# Shaping a nanobody against a barnase inhibitor

The target is a barnase inhibitor from an unclassified Pseudanabaena, possibly a single domain of the full protein. The site is mostly helical, with an acidic stretch beside a hydrophobic patch.

Target sequence: MAKHITQLLPVKPLADQNTKIFYLDGREIQDKQSFLQKVAEVMQFPDYFGYNWDAFEECITDLDWCPAAQYILIYDYPEAFSTAEPEEWMIAYDILRLAVEYWQSTDTPLGVLLFGETLTDRTL

Starting nanobody (VHH): EVKLVESGGGLVQPGGSLRLSCAASGSVPYLKYMGWYRQTPGKQRDLVADIGYYGDENYGDSVKGRFTISRDNTKNTVYLQMNSLKPEDTAVYYCYGQDHGGDEYWGQGTQVTVSS

Here is the predicted structure of the unmutated complex.
């Protein structure tokens, strides 16, 4: 099976400086709750994180606890989620895209790399 | 420029119901939160309910179980279903929105009066 790389990147290039790289292993992520638990662990979300989509959007557009010149989130095996709960997956994908766009207007860009097998157009 | 326009207020008897609507129009930004505050004369505005873009709902203590907030993101519209209305719910209800940058937007308010 061929791996498909989907990149959610800012329009300006990522600088090679103080970069925080987050690796999210998606093999055990099949639903909203396991995604929120794992991403909170990987990105070190604060104790006030409420484990819902609006809370996720707040935290991924904050990152004050994790200062860096730029951020990269690597999400490996996202198809475990996208095939198991496609509607919730679309929300996760939308938030990741919005976060990239949000940070684009700042001096600290965020990039997201999705490493998956063939996905539907809606998941890409 | 964003404009928030409320509708659905009015006079209702105790125990009755009303549904408020608020549509955002103009150059509407991404509204992270939409919701409702209410105000009686001489008091500060109090949270009635708000709802995040993805459906996280928050309610003031005095309305829990009686009011239901909902949101249609395709219409940039927030709704408040108010059931089991009491005289103490009488107030001006203001539509509220907050964008990603923390900027706040307010409607002009709609009067809700609960009286026999």
């Amino acid at each position: 099976m061929a791996k498909h790389i989907t990149q959610l990147l800012p329009v300006k290039p990522l600088a090679d400086q103080n970069t925080k790289i987050f690796y999210l292993d998606g093999r055990e992520i099949q639903d909203k709750q396991s995604f929120l638990q794992k991403v909170a662990e990987v990105m070190q979300f604060p104790d006030y994180f409420g484990y819902n989509w609006d809370a996720f959007e707040e935290c991924i557009t904050d990152l004050d606890w994790c200062p860096a010149a730029q951020y990269i989130l690597i999400y490996d095996y996202p198809e475990a989620f996208s095939t198991a709960e496609p509607e919730e997956w679309m929300i996760a994908y939308d938030i990741l895209r919005l976060a990239v766009e949000y940070w684009q207007s700042t001096d600290t860009p965020l990039g997201v790399l999705l490493f998956g097998e063939t996905l539907t157009d809606r998941t890409l | 420029e964003v404009k928030l326009v409320e509708s659905g207020g009015g006079l209702v008897q105790p125990g009755g119901s009303l549904r408020l609507s608020c549509a955002a129009s103009g150059s509407v930004p991404y509204l992270k939160y939409m919701g409702w505050y209410r105000q009686t004369p001489g008091k500060q505005r109090d949270l009635v309910a708000d709802i995040g873009y993805y459906g996280d709902e928050n309610y003031g203590d005095s309305v829990k179980g009686r009011f239901t907030i909902s949101r249609d993101n395709t219409k940039n519209t927030v709704y408040l279903q108010m059931n089991s209305l009491k005289p103490e719910d009488t107030a001006v209800y203001y539509c509220y929105g907050q964008d990603h940058g923390g900027d706040e937007y307010w409607g002009q308010g709609t009067q809700v009066t609960v009286s026999s």

All structures and effects on binding described here come from computation, with no experiment behind them. Numbering runs sequentially along each chain, without an antibody scheme.

At the start, the binder's CDR2 backbone, from Y53 through D56, hydrogen-bonds to target D54, while binder Y54 rests against target W53, D54, I91 and I95. In CDR1, Y30 lies against target E57 and L98, and K32 forms a salt bridge with target E58. CDR3's H100 reaches target E57, T61 and Y102. Each candidate is built on the baseline, meaning the best design so far, and every swap is in the binder.

## CDR2 and target D54

Candidate 1, D56L, is a large predicted regression from the baseline. Binder D56 sits against target N52 and D54 and bonds to the latter through its backbone. The leucine variant has no reliable pose, so its contacts are unknown, but a greasy side chain may suit this polar spot poorly.

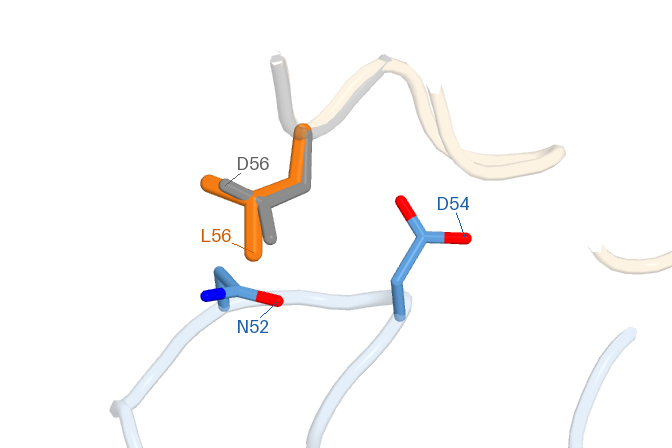
D56L overlaid on the earlier pose, with the old side chain gray, the new one orange, and target N52 and D54 blue. The close-ups each come from a single predicted structure, whose polar contacts are dashed; the text goes by what most predictions agree on, which may be fewer bonds.

Versus the baseline, candidate 2, Y53G with Y54T, is predicted to bind worse. Both tyrosines make backbone hydrogen bonds to target D54, and binder Y54 also covers the hydrophobic patch. The variant cannot be placed with confidence. Losing that aromatic cover is a plausible cost, though the two swaps cannot be separated.

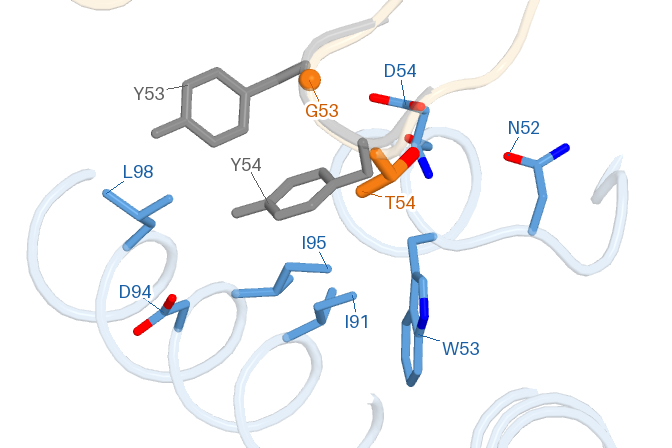
Y53G and Y54T overlaid on the earlier pose, near target W53, D54, I91 and I95.

Built into the baseline, Y54F and G55E (candidate 3) loosen predicted binding. No dependable pose emerges. Phenylalanine keeps a ring for the hydrophobic patch but lacks the hydroxyl, while glutamate adds bulk and negative charge where binder G55 bonds to target D54. Either could be responsible.

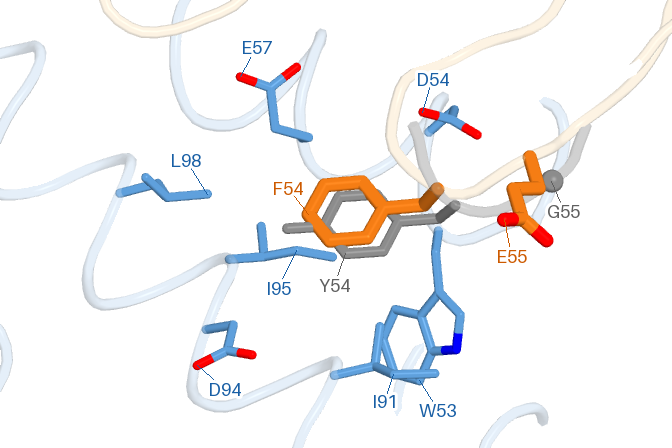
Y54F and G55E with target W53, D54, E57, I91 and I95.

Candidate 4, G52S alone, is a large computed step down from the baseline. Binder G52 only grazes target D54, and the serine variant has no trustworthy placement, so contacts don't explain the result. Perhaps the loop needs glycine's small size or backbone freedom.

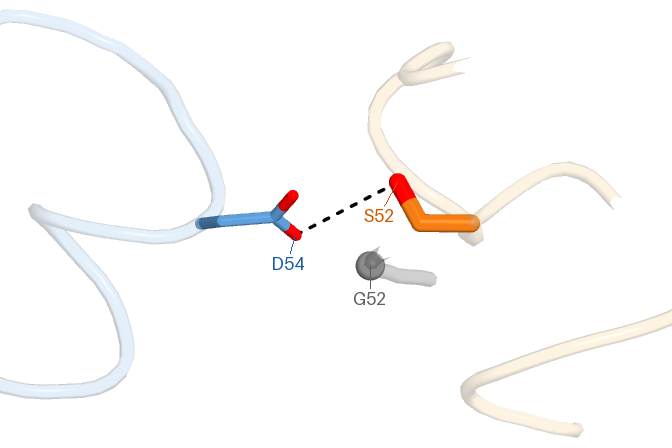
G52S beside target D54.

Compared with the baseline, candidate 5 (G52L, Y54F, G55R and D56P) is expected to bind far worse. It replaces both glycines near target D54, and proline removes the backbone NH at binder position 56, a likely donor to that carboxylate. With the pose uncertain, no single swap can be blamed. The starting design remains the baseline.

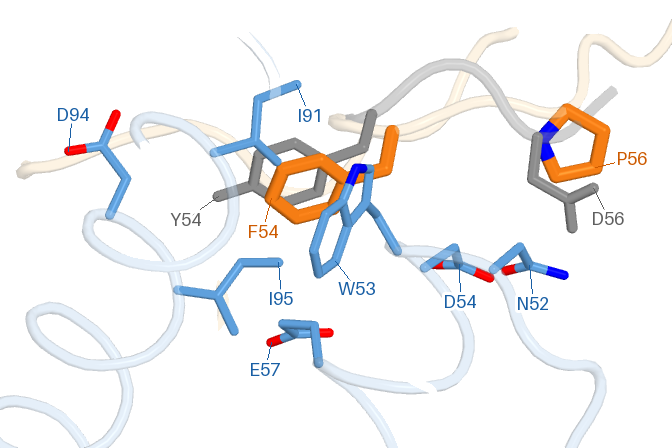
Y54F and D56P with target N52, W53, D54, I91 and I95.

Introduced together, Y30F, Y53H, D56S and G101S (candidate 6) tighten predicted binding. Binder S56 gives up aspartate's contact with target N52, keeps the backbone bond to target D54 and adds a side-chain hydrogen bond to it. Trading an acid beside another acid for a small hydroxyl donor makes chemical sense, though this swap is never tested alone.

Binder H53 preserves its backbone bond, F30 keeps target L98 but loses E57, and binder position 101 still makes no lasting contact. Elsewhere, binder Y54 picks up target E57 and binder H100 leaves target T61. All four swaps enter the baseline.

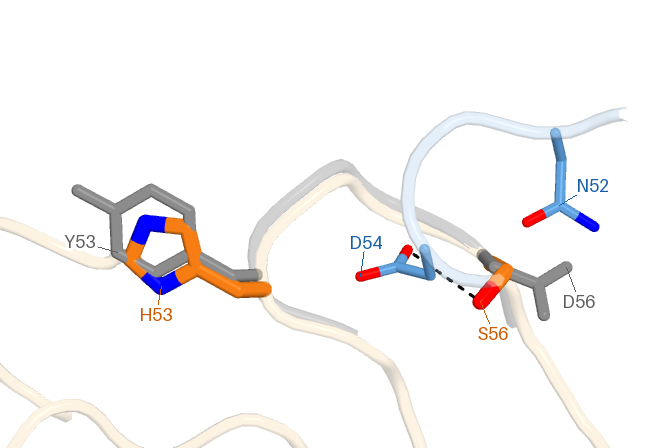
D56S and Y53H with target N52 and D54.

## The loops around target E57 and E58

Candidate 7, P29L with H100L, is a large predicted regression from this new baseline. Binder P29 has no persistent target contact, whereas H100 hydrogen-bonds to target E57 and leans on E57 and Y102. The variant gives no credible pose. Leucine cannot make that bond, and removing proline may reshape CDR1, but the pair doesn't reveal which change matters.

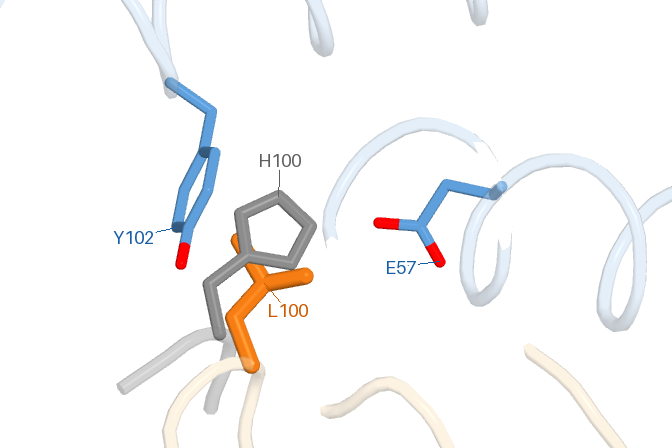
H100L with target E57 and Y102.

Against the baseline, candidate 8 (K32N, G52A, S56D and H100L) is modelled to bind far worse. The swaps remove the side chains behind the salt bridge to target E58 and the hydrogen bonds to target D54 and E57, and they also replace binder G52. The placement is too uncertain to show any compensating contacts.

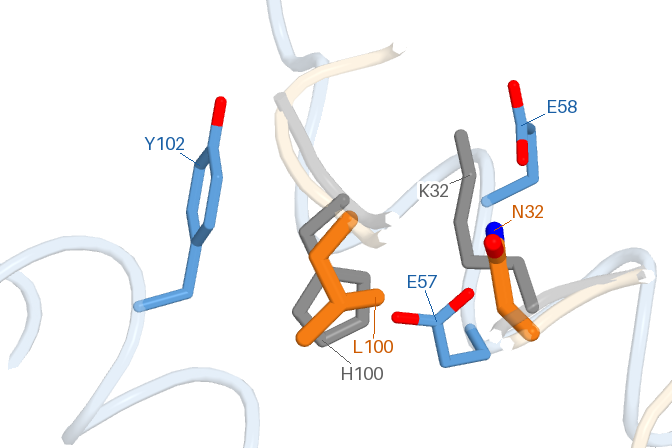
H100L and K32N overlaid on the earlier pose, with target E57, E58 and Y102.

Added to the baseline, K32R, G52A, Y54W and S56Q (candidate 9) greatly loosen predicted binding. Arginine keeps the charge facing target E58, tryptophan is still aromatic, and glutamine could still donate to target D54, yet no reliable pose results. Every replacement is larger, so crowding is one possible reason, and losing binder G52 may again contribute.

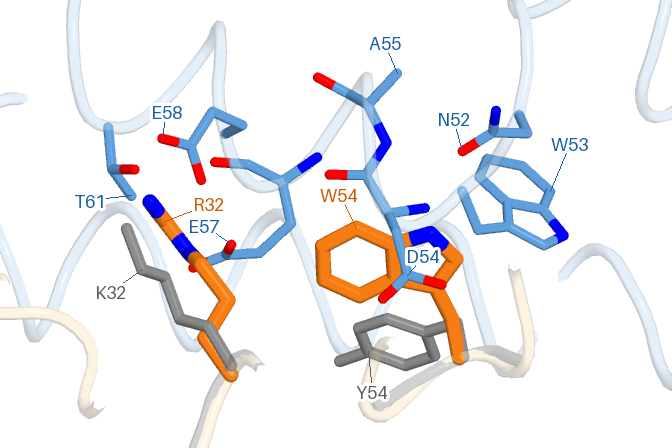
Y54W and K32R overlaid on the earlier pose, near target W53, D54, E57 and E58.

Candidate 10, F30Y with Y33H, is a predicted improvement on the baseline. Binder F30 touches only target L98; tyrosine keeps that contact while also resting on target E57 and hydrogen-bonding to it. Binder Y33 merely brushes target D54 and E58, whereas histidine hydrogen-bonds to E58. Both swaps thus give a target carboxylate a partner, which probably outweighs binder Y54 losing touch with target E57. Both are carried forward.

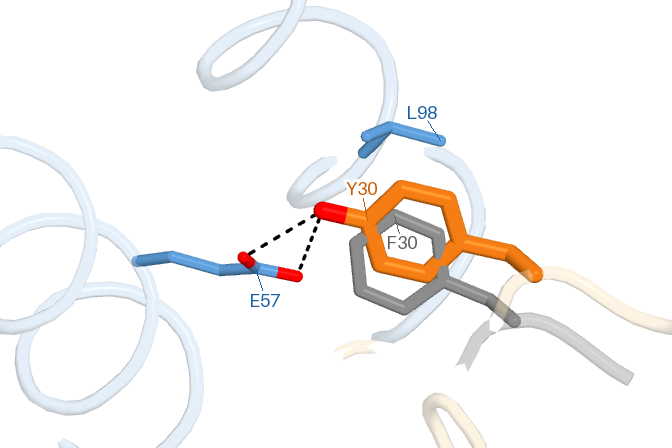
F30Y with target E57 and L98.

## CDR1 and CDR2 along the hydrophobic patch

Versus that baseline, candidate 11 (Y30W, G52L, Y54H and G55T) is predicted to bind far worse. It removes the hydroxyl that bonds to target E57, offers a more polar ring to target W53, I91 and I95, and replaces both CDR2 glycines. Without a dependable pose, these possible costs cannot be ranked.

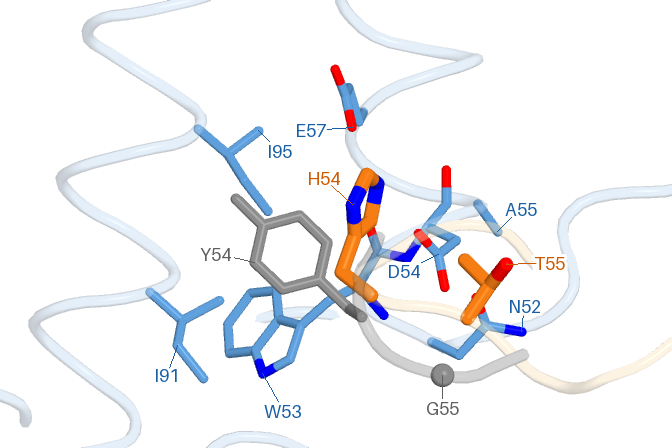
Y54H and G55T overlaid on the earlier pose, near target W53, D54, I91 and I95.

Made on its own in the baseline, Y30S (candidate 12) weakens computed binding. Tyrosine spans target E57 and L98, but serine holds no stable contact. Binder H100 also loses target Y102, although binder K32 gains contact with target E57. A hydroxyl alone seems insufficient: the ring probably supplies both reach and hydrophobic surface.

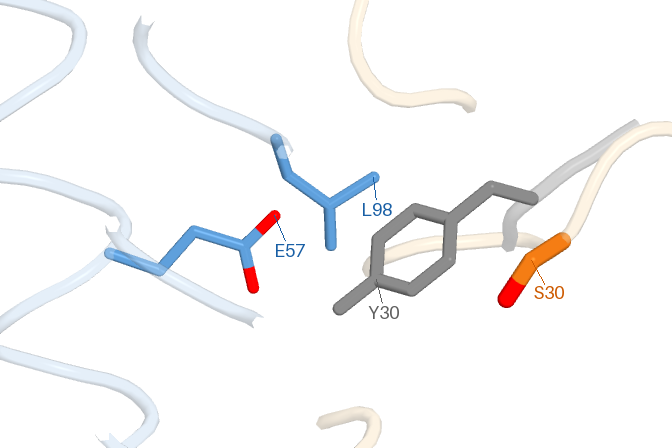
Y30S with target E57 and L98.

Candidate 13, H53Q, is a large predicted step back from the baseline. Glutamine keeps the backbone bond to target D54, so the local contact doesn't explain it. However, binder Y30 loses its hydrogen bond to target E57 and its packing against E57 and L98. Tyrosine and histidine at binder position 53 both allow Y30 to engage, suggesting that a ring here helps support CDR1.

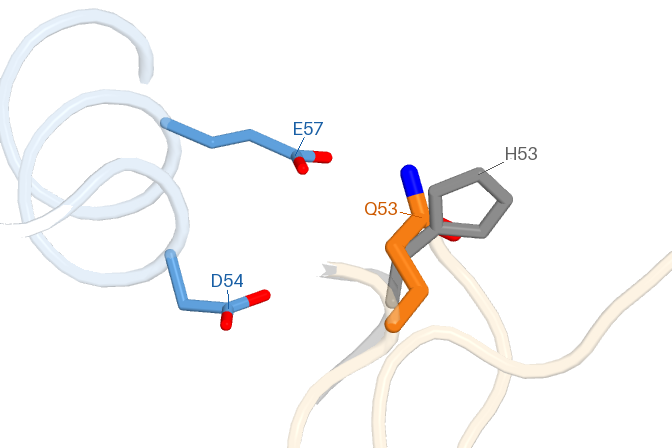
H53Q with target D54 and E57.

## CDR3 and CDR1 around target L98

Relative to the baseline, candidate 14, H100L alone, is predicted to bind better. Histidine hydrogen-bonds to target E57 and touches Y102; leucine gives up the bond and nestles against target E57, L98 and Y102. Binder H33 also loses its bond to target E58, so the nonpolar fit appears to be worth more than those polar contacts. L100 joins the baseline.

The same swap appears in candidates 7 and 8, whose losses therefore probably reflect the accompanying swaps or the earlier background.

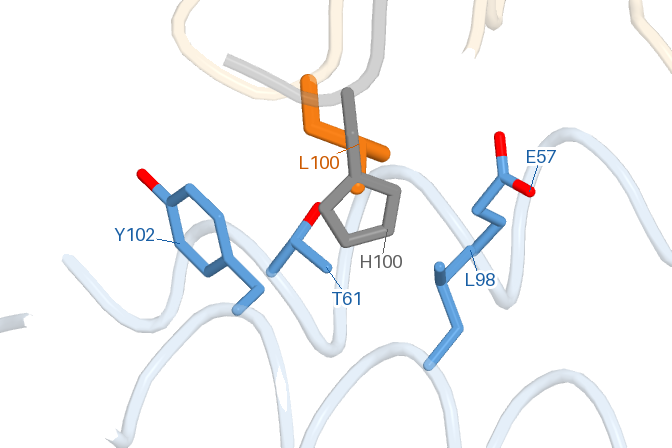
H100L with target E57, T61, L98 and Y102.

Placed in this baseline, L100R (candidate 15) loosens modelled binding. Arginine forms a salt bridge with target E101, and binder H33 regains its bond to target E58, but leucine's contacts with target E57, L98 and Y102 disappear. An exposed charge pair often gains little over contact with water, which may be why it fails to repay the lost packing.

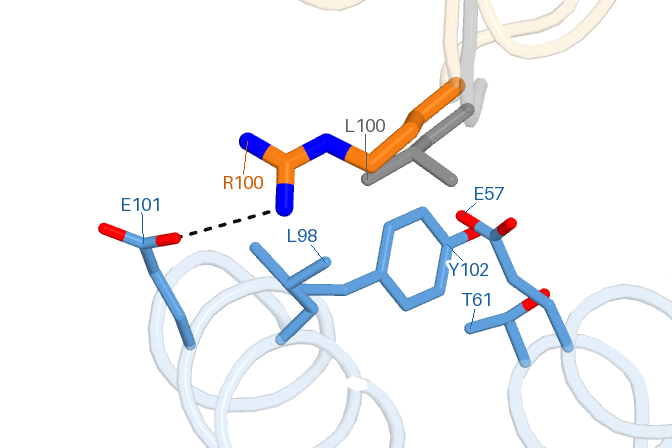
L100R with target E57, L98, E101 and Y102.

Candidate 16, Y30F with H33I, is a large predicted regression from the baseline. Phenylalanine retains target L98 but loses both the hydrogen bond and the packing with target E57. Binder position 33 only skims target E58 before and after. The contacts point toward the missing hydroxyl, consistent with candidate 10, though a cost from isoleucine cannot be excluded.

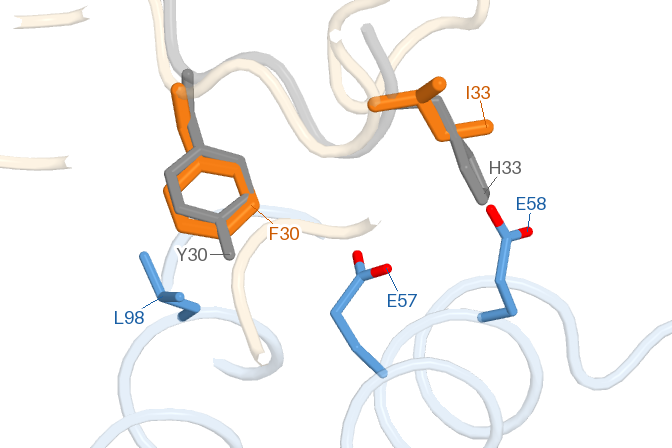
Y30F and H33I with target E57, E58 and L98.

## The whole interface

The best design is candidate 14, which has a confidently modelled interface and is predicted to bind far better than the start. It carries Y33H, Y53H, D56S, H100L and G101S.

Final sequence: EVKLVESGGGLVQPGGSLRLSCAASGSVPYLKHMGWYRQTPGKQRDLVADIGHYGSENYGDSVKGRFTISRDNTKNTVYLQMNSLKPEDTAVYYCYGQDLSGDEYWGQGTQVTVSS

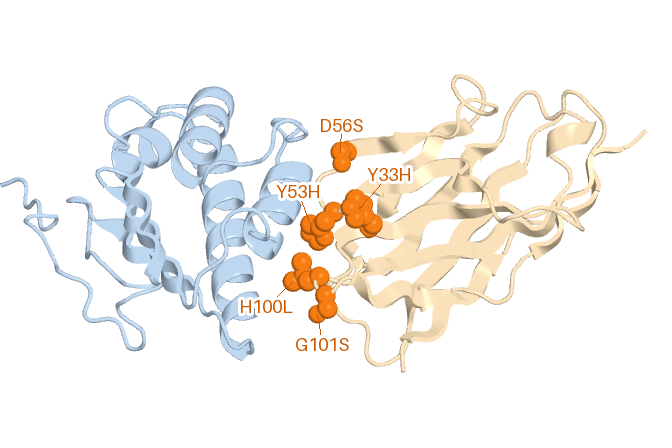
The final complex, with the target pale blue, the binder pale orange and side chains that differ from the start as orange spheres.

The predictions favor a CDR2 whose backbone, from position 53 through 56, cradles target D54. Within that loop they favor a ring at 53, tyrosine at 54 to cover target W53, I91 and I95, and a small donor such as serine at binder position 56. Glycine is the safest choice at binder positions 52 and 55, although only 52 is tested alone.

In the other loops, they favor binder Y30, whose ring meets target L98 while its hydroxyl reaches target E57, and a hydrophobic binder L100 against target E57, L98 and Y102. Binder K32 supplies the salt bridge to target E58, though its value is never isolated. Binder H33 and S101 arrive alongside other swaps and make no firm final contact, so neither earns separate credit.

On the binder, the predictions argue against adding bulk at the CDR2 glycines, removing the ring at 53, putting leucine at 56, stripping the ring or hydroxyl from Y30, and trading the nonpolar packing at 100 for a charge pair, however inviting the target's acidic surface looks.